The target was a carboxypeptidase regulatory-like domain-containing protein from Oxalobacteraceae.

Target sequence: MQIPVAGAAPSEVTSGQATYISGGVGSDEAAEMKSMASRYALEVVSVVKTEPREEYTADFRILIRDKTGKTVVDAVSEGPFFLANLPDGSYQVEAIQNDLRKLQRVLIKKGTHQRLVFVWPR

Starting nanobody, numbered sequentially along the chain: QVQLAETGGGLVQPGGARTLSCAASESISSFVHIGWYRQAPGKPRELVAEIFSLGRLDYGDSLKGRFTISRDNAANTVNLQMNNLAPEDTALYYCNAVVYEDGNDYNYWGQGTQVTVSS

Folding the sequences together gives this model.
Amino acid sequence: MQIPVAGAAPSEVTSGQATYISGGVGSDEAAEMKSMASRYALEVVSVVKTEPREEYTADFRILIRDKTGKTVVDAVSEGPFFLANLPDGSYQVEAIQNDLRKLQRVLIKKGTHQRLVFVWPR
Amino acid sequence: QVQLAETGGGLVQPGGARTLSCAASESISSFVHIGWYRQAPGKPRELVAEIFSLGRLDYGDSLKGRFTISRDNAANTVNLQMNNLAPEDTALYYCNAVVYEDGNDYNYWGQGTQVTVSS
Repeated sequence: MQIPVAGAAPSEVTSGQATYISGGVGSDEAAEMKSMASRYALEVVSVVKTEPREEYTADFRILIRDKTGKTVVDAVSEGPFFLANLPDGSYQVEAIQNDLRKLQRVLIKKGTHQRLVFVWPR
Repeated sequence: QVQLAETGGGLVQPGGARTLSCAASESISSFVHIGWYRQAPGKPRELVAEIFSLGRLDYGDSLKGRFTISRDNAANTVNLQMNNLAPEDTALYYCNAVVYEDGNDYNYWGQGTQVTVSS
């Protein structure tokens, strides 16, 4: 009898005061990430323009810096969805895919949910 | 710099339907992403539906089938058709757009429109 693959589920990571989880490769894991998104203050979604229409894409690095410029998250996302909890405050969220860098700013406040969508060219 | 205005909210009976519209101050053909979100009292804001510039559509968890997002290029609006509404759908509904400008993506939010499903 085959044992189910235990490593298919994404695992949460702690980095200082930040916690994060990423994934969503495949339909089951994507559904799981979508269902847990509201438990996190920040959701980052990565999408690439391709034919015939946009697709979710992994293979991006996330750098999150607080208002002092300190990097509080530096991670390579394991899928197109990246979920994080952070202390309340203003943050710069930088996404890097291939040689392209995109920056969005977000205010994290307890009890809220911020969803950032990064759209990459082909 | 982009302004978004939601309309179509109000009181609706359970089982009813409603269409929300998001009007934009600039052409929606230039937006890379437009989304409808909602926030019910005491809950975090959540994705309802989204549409991308090349036509990809996605819906929030458990909302597919009841809600439909579409573009109306003639009216320059992005619309959310909501069917079979229940009290759980009571929320402030927001429009959000992501606009690519000068190498960056910028987020714009509307002020929201209230949908209230009476019991």

All structures here were modeled, and every effect on binding is a prediction drawn from them rather than a measurement.

S53K and R56M, both in the binder's CDR2, were predicted to favor binding. Lys53 lost one of serine's hydrogen bonds to target Glu54 but kept the backbone bond. Met56 gave up arginine's contact with target Arg53 and its bond to the Glu54 backbone, and lay against target Val47, Glu54, Glu55 and Tyr56. Binder Gly55 gained a backbone bond to target Glu54, and binder Asp58 a salt bridge to target Arg115. Methionine may have suited the nonpolar valine and tyrosine, though the replacements were not separated. This candidate became the parent.

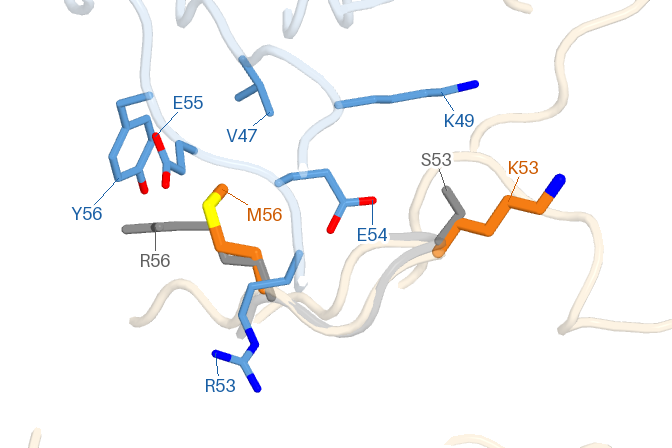
S53K and R56M near target Val47, Glu54 and Tyr56, with old side chains gray, new ones orange and target residues blue. Here and below, any dashes link polar atoms that lie close in one sampled model; the discussion ignores those that don't recur across predictions.

The F52L and L54I candidate's predicted grip on the target was far looser than the parent's, and no reliable pose emerged. Binder Phe52 had covered target Val47, Glu54, Val117 and Val119, while binder Leu54 had rested along the target loop at Lys49, Arg53 and Glu54. Both replacements remained hydrophobic, suggesting that size or shape mattered at one or both sites. The parent was kept.

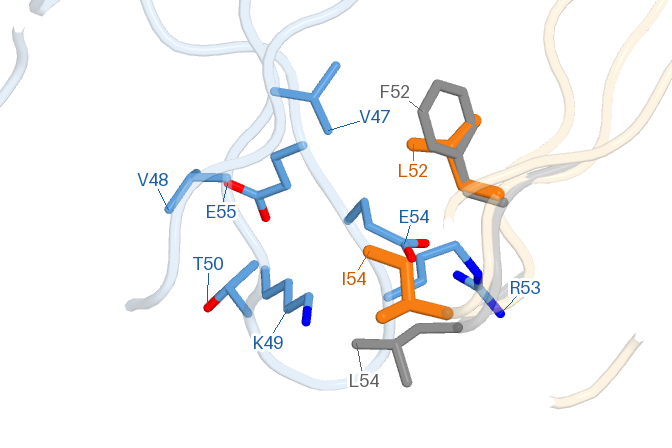
F52L and L54I laid onto the parent's pose, near target Val47, Lys49, Arg53 and Glu54.

With L54D and D105Y, the complex was expected to be much less stable, and the binder could not be placed with confidence. Binder Asp105, in CDR3, had no steady contact to lose in this parent. Aspartate at 54 removed leucine's nonpolar surface and could have put a negative charge beside target Glu54, although the bulky new tyrosine might also have contributed. Neither was retained.

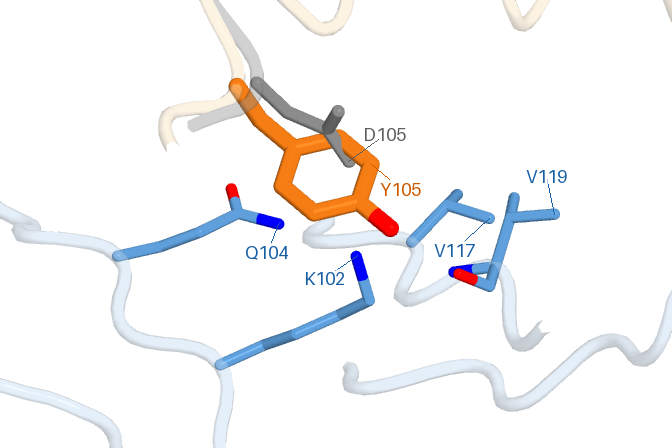
D105Y laid onto the parent's pose, near target Lys102, Gln104, Val117 and Val119.

The F52V and L54Y candidate was predicted to bind far less avidly than the parent and was set aside, its pose uncertain. Valine offered much less surface than binder Phe52 had spread over the target's valines, while tyrosine brought a larger, hydroxyl-bearing side chain to the spot by the target loop that leucine had filled. Either could have upset the fit.

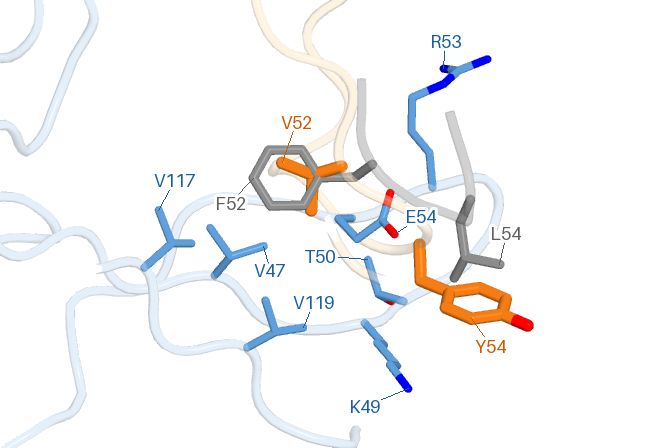
F52V and L54Y laid onto the parent's pose, near target Val47, Lys49, Glu54 and Val119.

When L54N and M56L were modeled, the complex was strongly destabilized and had no dependable arrangement. Both original binder residues had lain against the target loop and bonded to its Glu54 through the backbone. Polar asparagine may have been a poor substitute for leucine, or branched leucine may have lacked methionine's reach toward target Val47 and Tyr56. The parent stood.

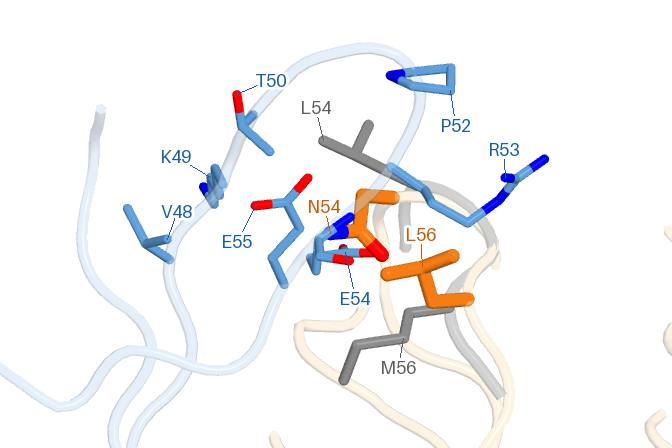
L54N and M56L laid onto the parent's pose, near target Lys49, Arg53, Glu54 and Glu55.

L54F in CDR2 and Y100D in CDR3 together had a neutral predicted influence on binding. Binder Phe54 reproduced leucine's contacts with target Lys49, Arg53 and Glu54, including the backbone bond, so the site apparently had room for a nonpolar ring. Neither residue at binder position 100 touched the target steadily, and framework Pro44 lost contact with target His113. The pair was not adopted.

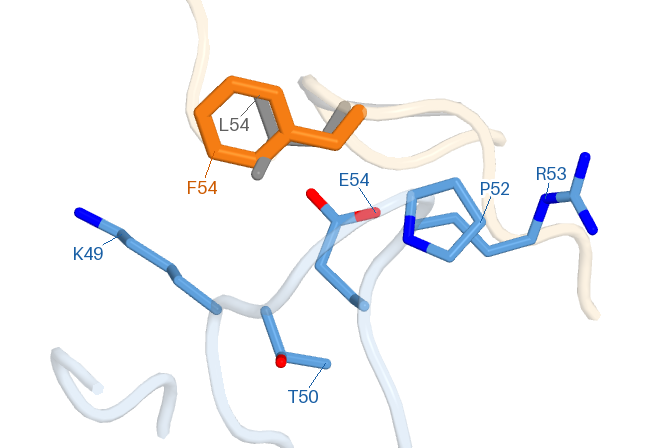
L54F beside target Lys49, Arg53 and Glu54.

The V32I candidate's modeled grip was no tighter or looser than before. Binder Ile32, in CDR1, leaned on target Val119 as valine had, and its extra carbon found no new partner. Binder Pro44 again lost contact with target His113. The parent remained in place.

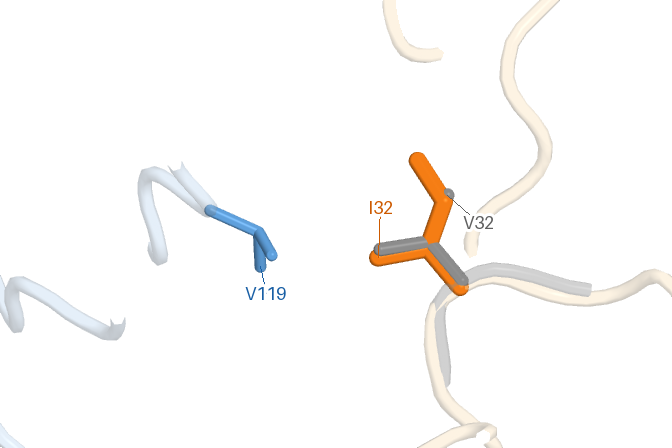
V32I beside target Val119.

Once the binder acquired G55A, the complex was predicted to be far less stable, with no trustworthy pose. Binder Gly55 had made a backbone hydrogen bond to target Glu54. Glycine can adopt backbone angles that strain other residues and takes up little room, so the added methyl group may have distorted CDR2 or crowded the target loop. Glycine was kept.

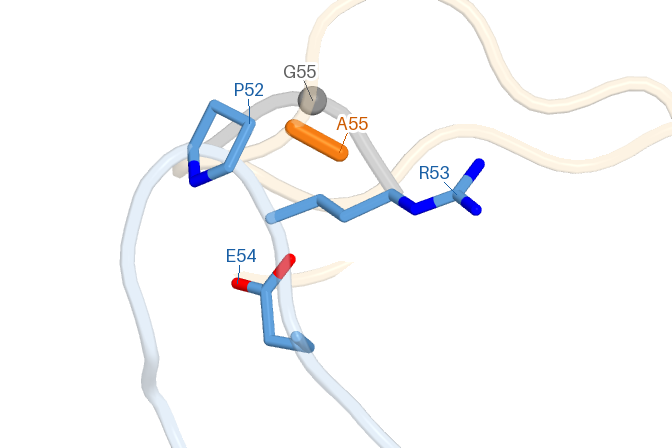
G55A beside target Pro52, Arg53 and Glu54.

The candidate carrying E50Y and L54D was expected to bind much less avidly than the parent, and its position on the target was unresolved. Tyrosine removed the charge behind binder Glu50's salt bridge to target Arg115, while aspartate again took away leucine's nonpolar contact with the target loop. Their separate costs could not be told apart, and both were dropped.

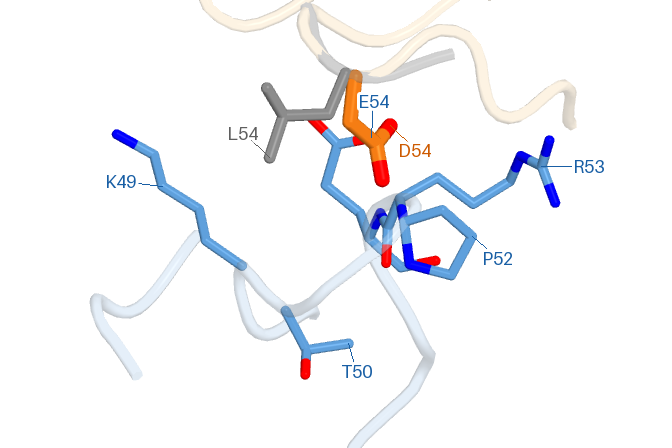
L54D laid onto the parent's pose, near target Lys49, Arg53 and Glu54.

When F52V was modeled alone, the complex was severely destabilized and no credible pose was found. This replacement was therefore sufficient to explain the earlier loss with L54Y, leaving that tyrosine's own effect unknown. A short side chain probably could not span target Val47, Val117 and Val119 as the binder's phenyl ring did. Phe52 stayed.

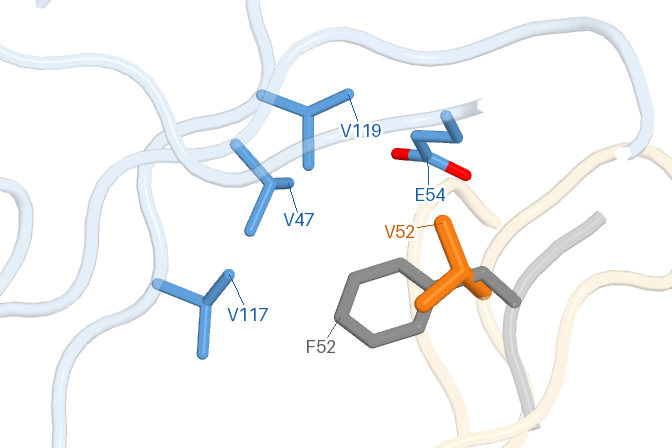
F52V near target Val47, Glu54, Val117 and Val119.

V98I, in the binder's CDR3, was predicted to favor binding. Val98 had made no steady contact, whereas the longer isoleucine reached target Val117, plausibly extending the hydrophobic core of the interface. Binder Asp105 regained a salt bridge to target Lys102, and binder Asn107 a hydrogen bond to target Gln104, both present in the starting design. Binder Asp58 lost its bridge to target Arg115, and binder Asp61 its contact with target Lys34. This candidate became the parent.

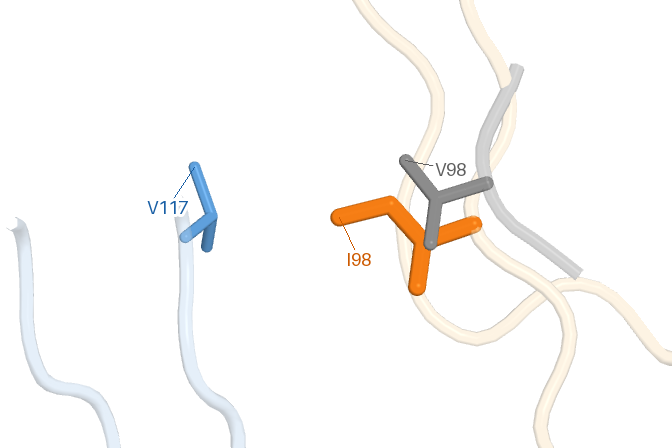
V98I beside target Val117.

The computed grip of the H33W and F52R candidate was far looser than the parent's, and its pose was unreliable. Binder His33 and Phe52 had both sat against target Val117. Tryptophan may have crowded that spot, and arginine would have brought a charge onto a largely nonpolar patch. Neither replacement was carried forward.

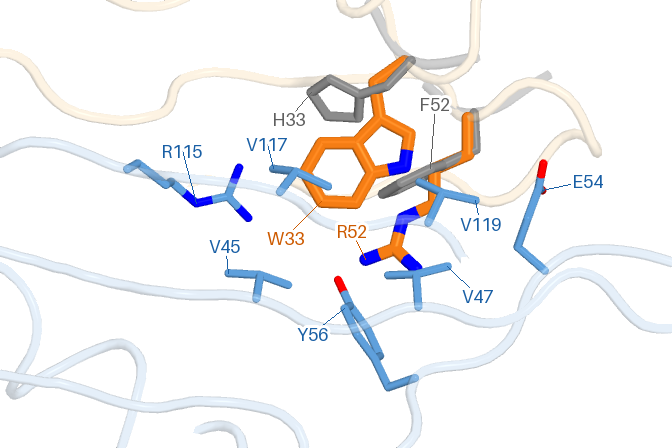
H33W and F52R laid onto the parent's pose, near target Val47, Arg115, Val117 and Val119.

With V32E and Y100D, the complex was predicted to be more stable. Binder Glu32 kept valine's contact with target Val119 and added a salt bridge to target Lys49, perhaps offsetting the positive charge of binder Lys53, now close to that lysine. Binder Asp100 only grazed target Lys102, as tyrosine had. Binder Arg45 gained a hydrogen bond to target Gln114 and binder Gly103 a backbone bond to target Lys102, while binder Asp61 left target Ser35. The salt bridge was a plausible cause, but V32E was never modeled alone. Both replacements entered the new parent.

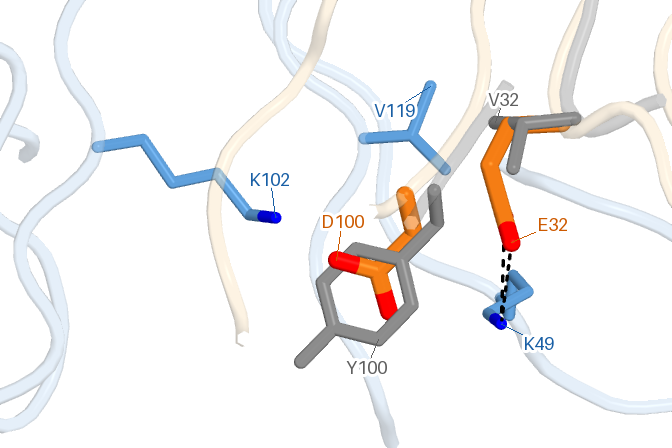
V32E and Y100D near target Lys49, Lys102 and Val119.

The E50R and F52E candidate was predicted to bind far less avidly than the parent and gave no convincing pose. Arginine reversed the charge at binder position 50, presumably turning attraction to target Arg115 into repulsion. Glutamate at 52 replaced the ring over the target's valines with an acid near target Glu54. Both were discarded.

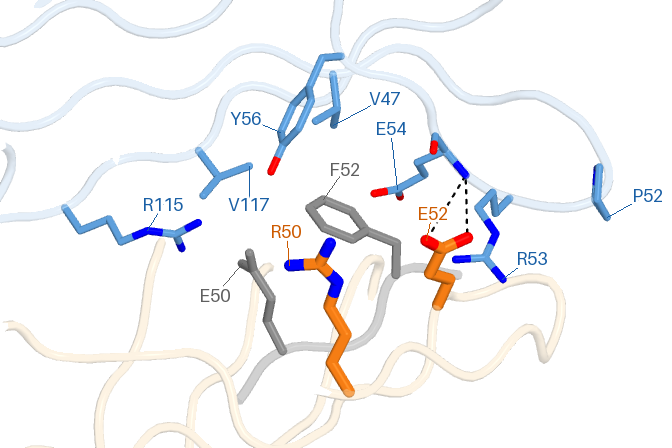
E50R and F52E near target Val47, Glu54, Arg115 and Val117.

When N107Q was modeled, the stability of the complex was essentially unaffected. Binder Gln107 hydrogen-bonded to target Gln104 just as asparagine had, suggesting that an amide of either length could serve at this part of CDR3. The parent kept Asn107.

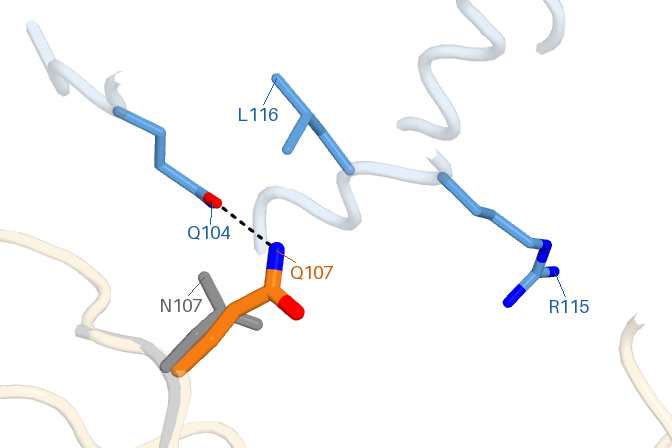
N107Q near target Gln104 and Arg115.

Y59S in CDR2 and D105R in CDR3 were predicted to disfavor binding strongly. Ser59 lost tyrosine's faint contact with target Lys34. Binder Asp105 had formed a salt bridge with target Lys102 and bonded to the backbone of target Val119; arginine instead lay against target Gln104 and bonded to the Val117 backbone. The bonds from binder Arg45 and Gly103 also disappeared. Charge reversal near the lysine seemed the likelier cause, though it was not isolated. The parent was unchanged.

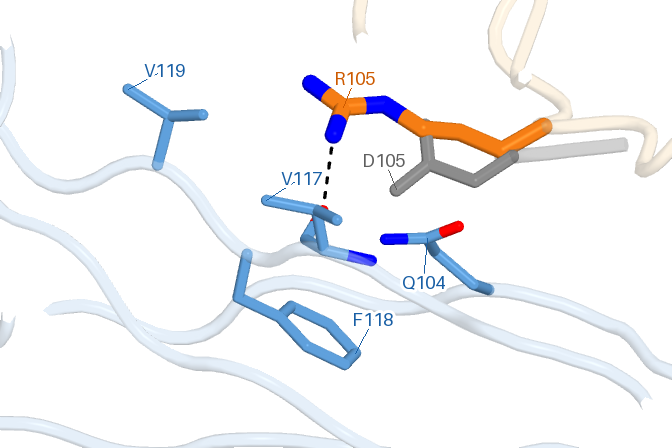
D105R near target Gln104, Val117 and Val119, with the parent laid onto the new pose.

The E50Y and N107G candidate's predicted grip was much looser than before. Binder Tyr50 merely brushed target Arg115, where glutamate had made a salt bridge, and binder Gly107 lost the hydrogen bond to target Gln104. Binder Asp58 picked up a bridge to Arg115, but binder Glu32, Arg45 and Ile98 lost contact with target Val119, Gln114 and Val117, respectively. These wider losses suggested a shifted interface, and the pair was not kept.

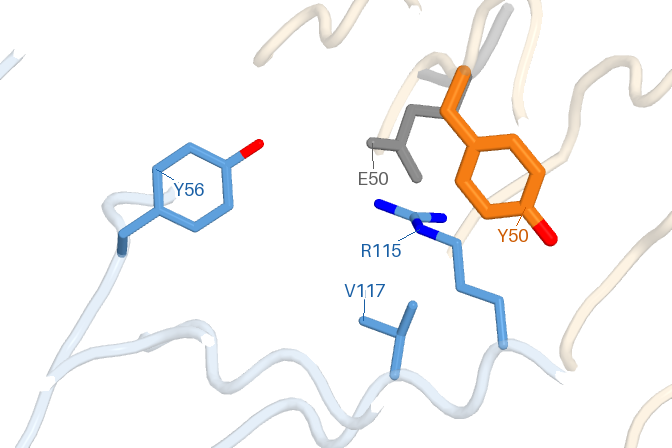
E50Y near target Tyr56, Arg115 and Val117.

With N104D in the binder's CDR3, the complex was expected to be about as stable as before. Asparagine's hydrogen bond to the backbone of target Leu103 gave way to glancing contacts with target Arg101, Lys102 and Leu103, while binder Glu32 added packing against target Lys49. The new acid formed no salt bridge despite its basic neighbors, and Asn104 was retained.

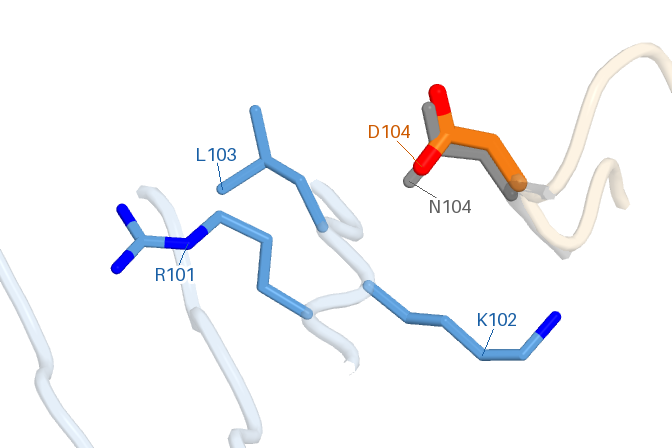
N104D near target Arg101, Lys102 and Leu103.

The best design overall carried V32E, S53K, R56M, V98I and Y100D. It was predicted to bind far better than the starting nanobody, and its interface was modeled with confidence.

Final sequence: QVQLAETGGGLVQPGGARTLSCAASESISSFEHIGWYRQAPGKPRELVAEIFKLGMLDYGDSLKGRFTISRDNAANTVNLQMNNLAPEDTALYYCNAIVDEDGNDYNYWGQGTQVTVSS

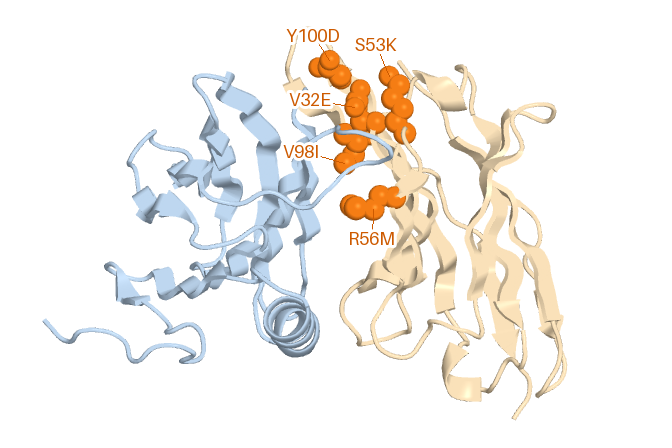
The whole final complex, with the target pale blue, the binder pale orange and side chains that differ from the start as orange spheres.

The predictions favored a binder that covered the target's strand residues Val47, Val117 and Val119 with well-fitted nonpolar surface. Binder Phe52 was central, supported by His33 and the added reach of Ile98, and every candidate that replaced it fared far worse. Along the target loop around Glu54, they favored backbone hydrogen bonds from binder positions 53 to 56, with glycine at 55, leucine or phenylalanine at 54, and methionine at 56, which arrived together with Lys53.

Around that core, the favored design met the target's basic residues with acids: binder Glu50 at Arg115, Glu32 at Lys49, Asp105 at Lys102 and Asp58 at Lys34. Binder framework residues Tyr37 and Leu47 also held target Arg115, and either amide side chain at binder position 107 served target Gln104. The clearest changes to avoid were valine at binder position 52 and alanine at 55, each heavily disfavored alone. Removing the acid at 50, reversing the charge at 105 and placing small polar residues at 54 also looked costly, though these were only seen alongside other replacements.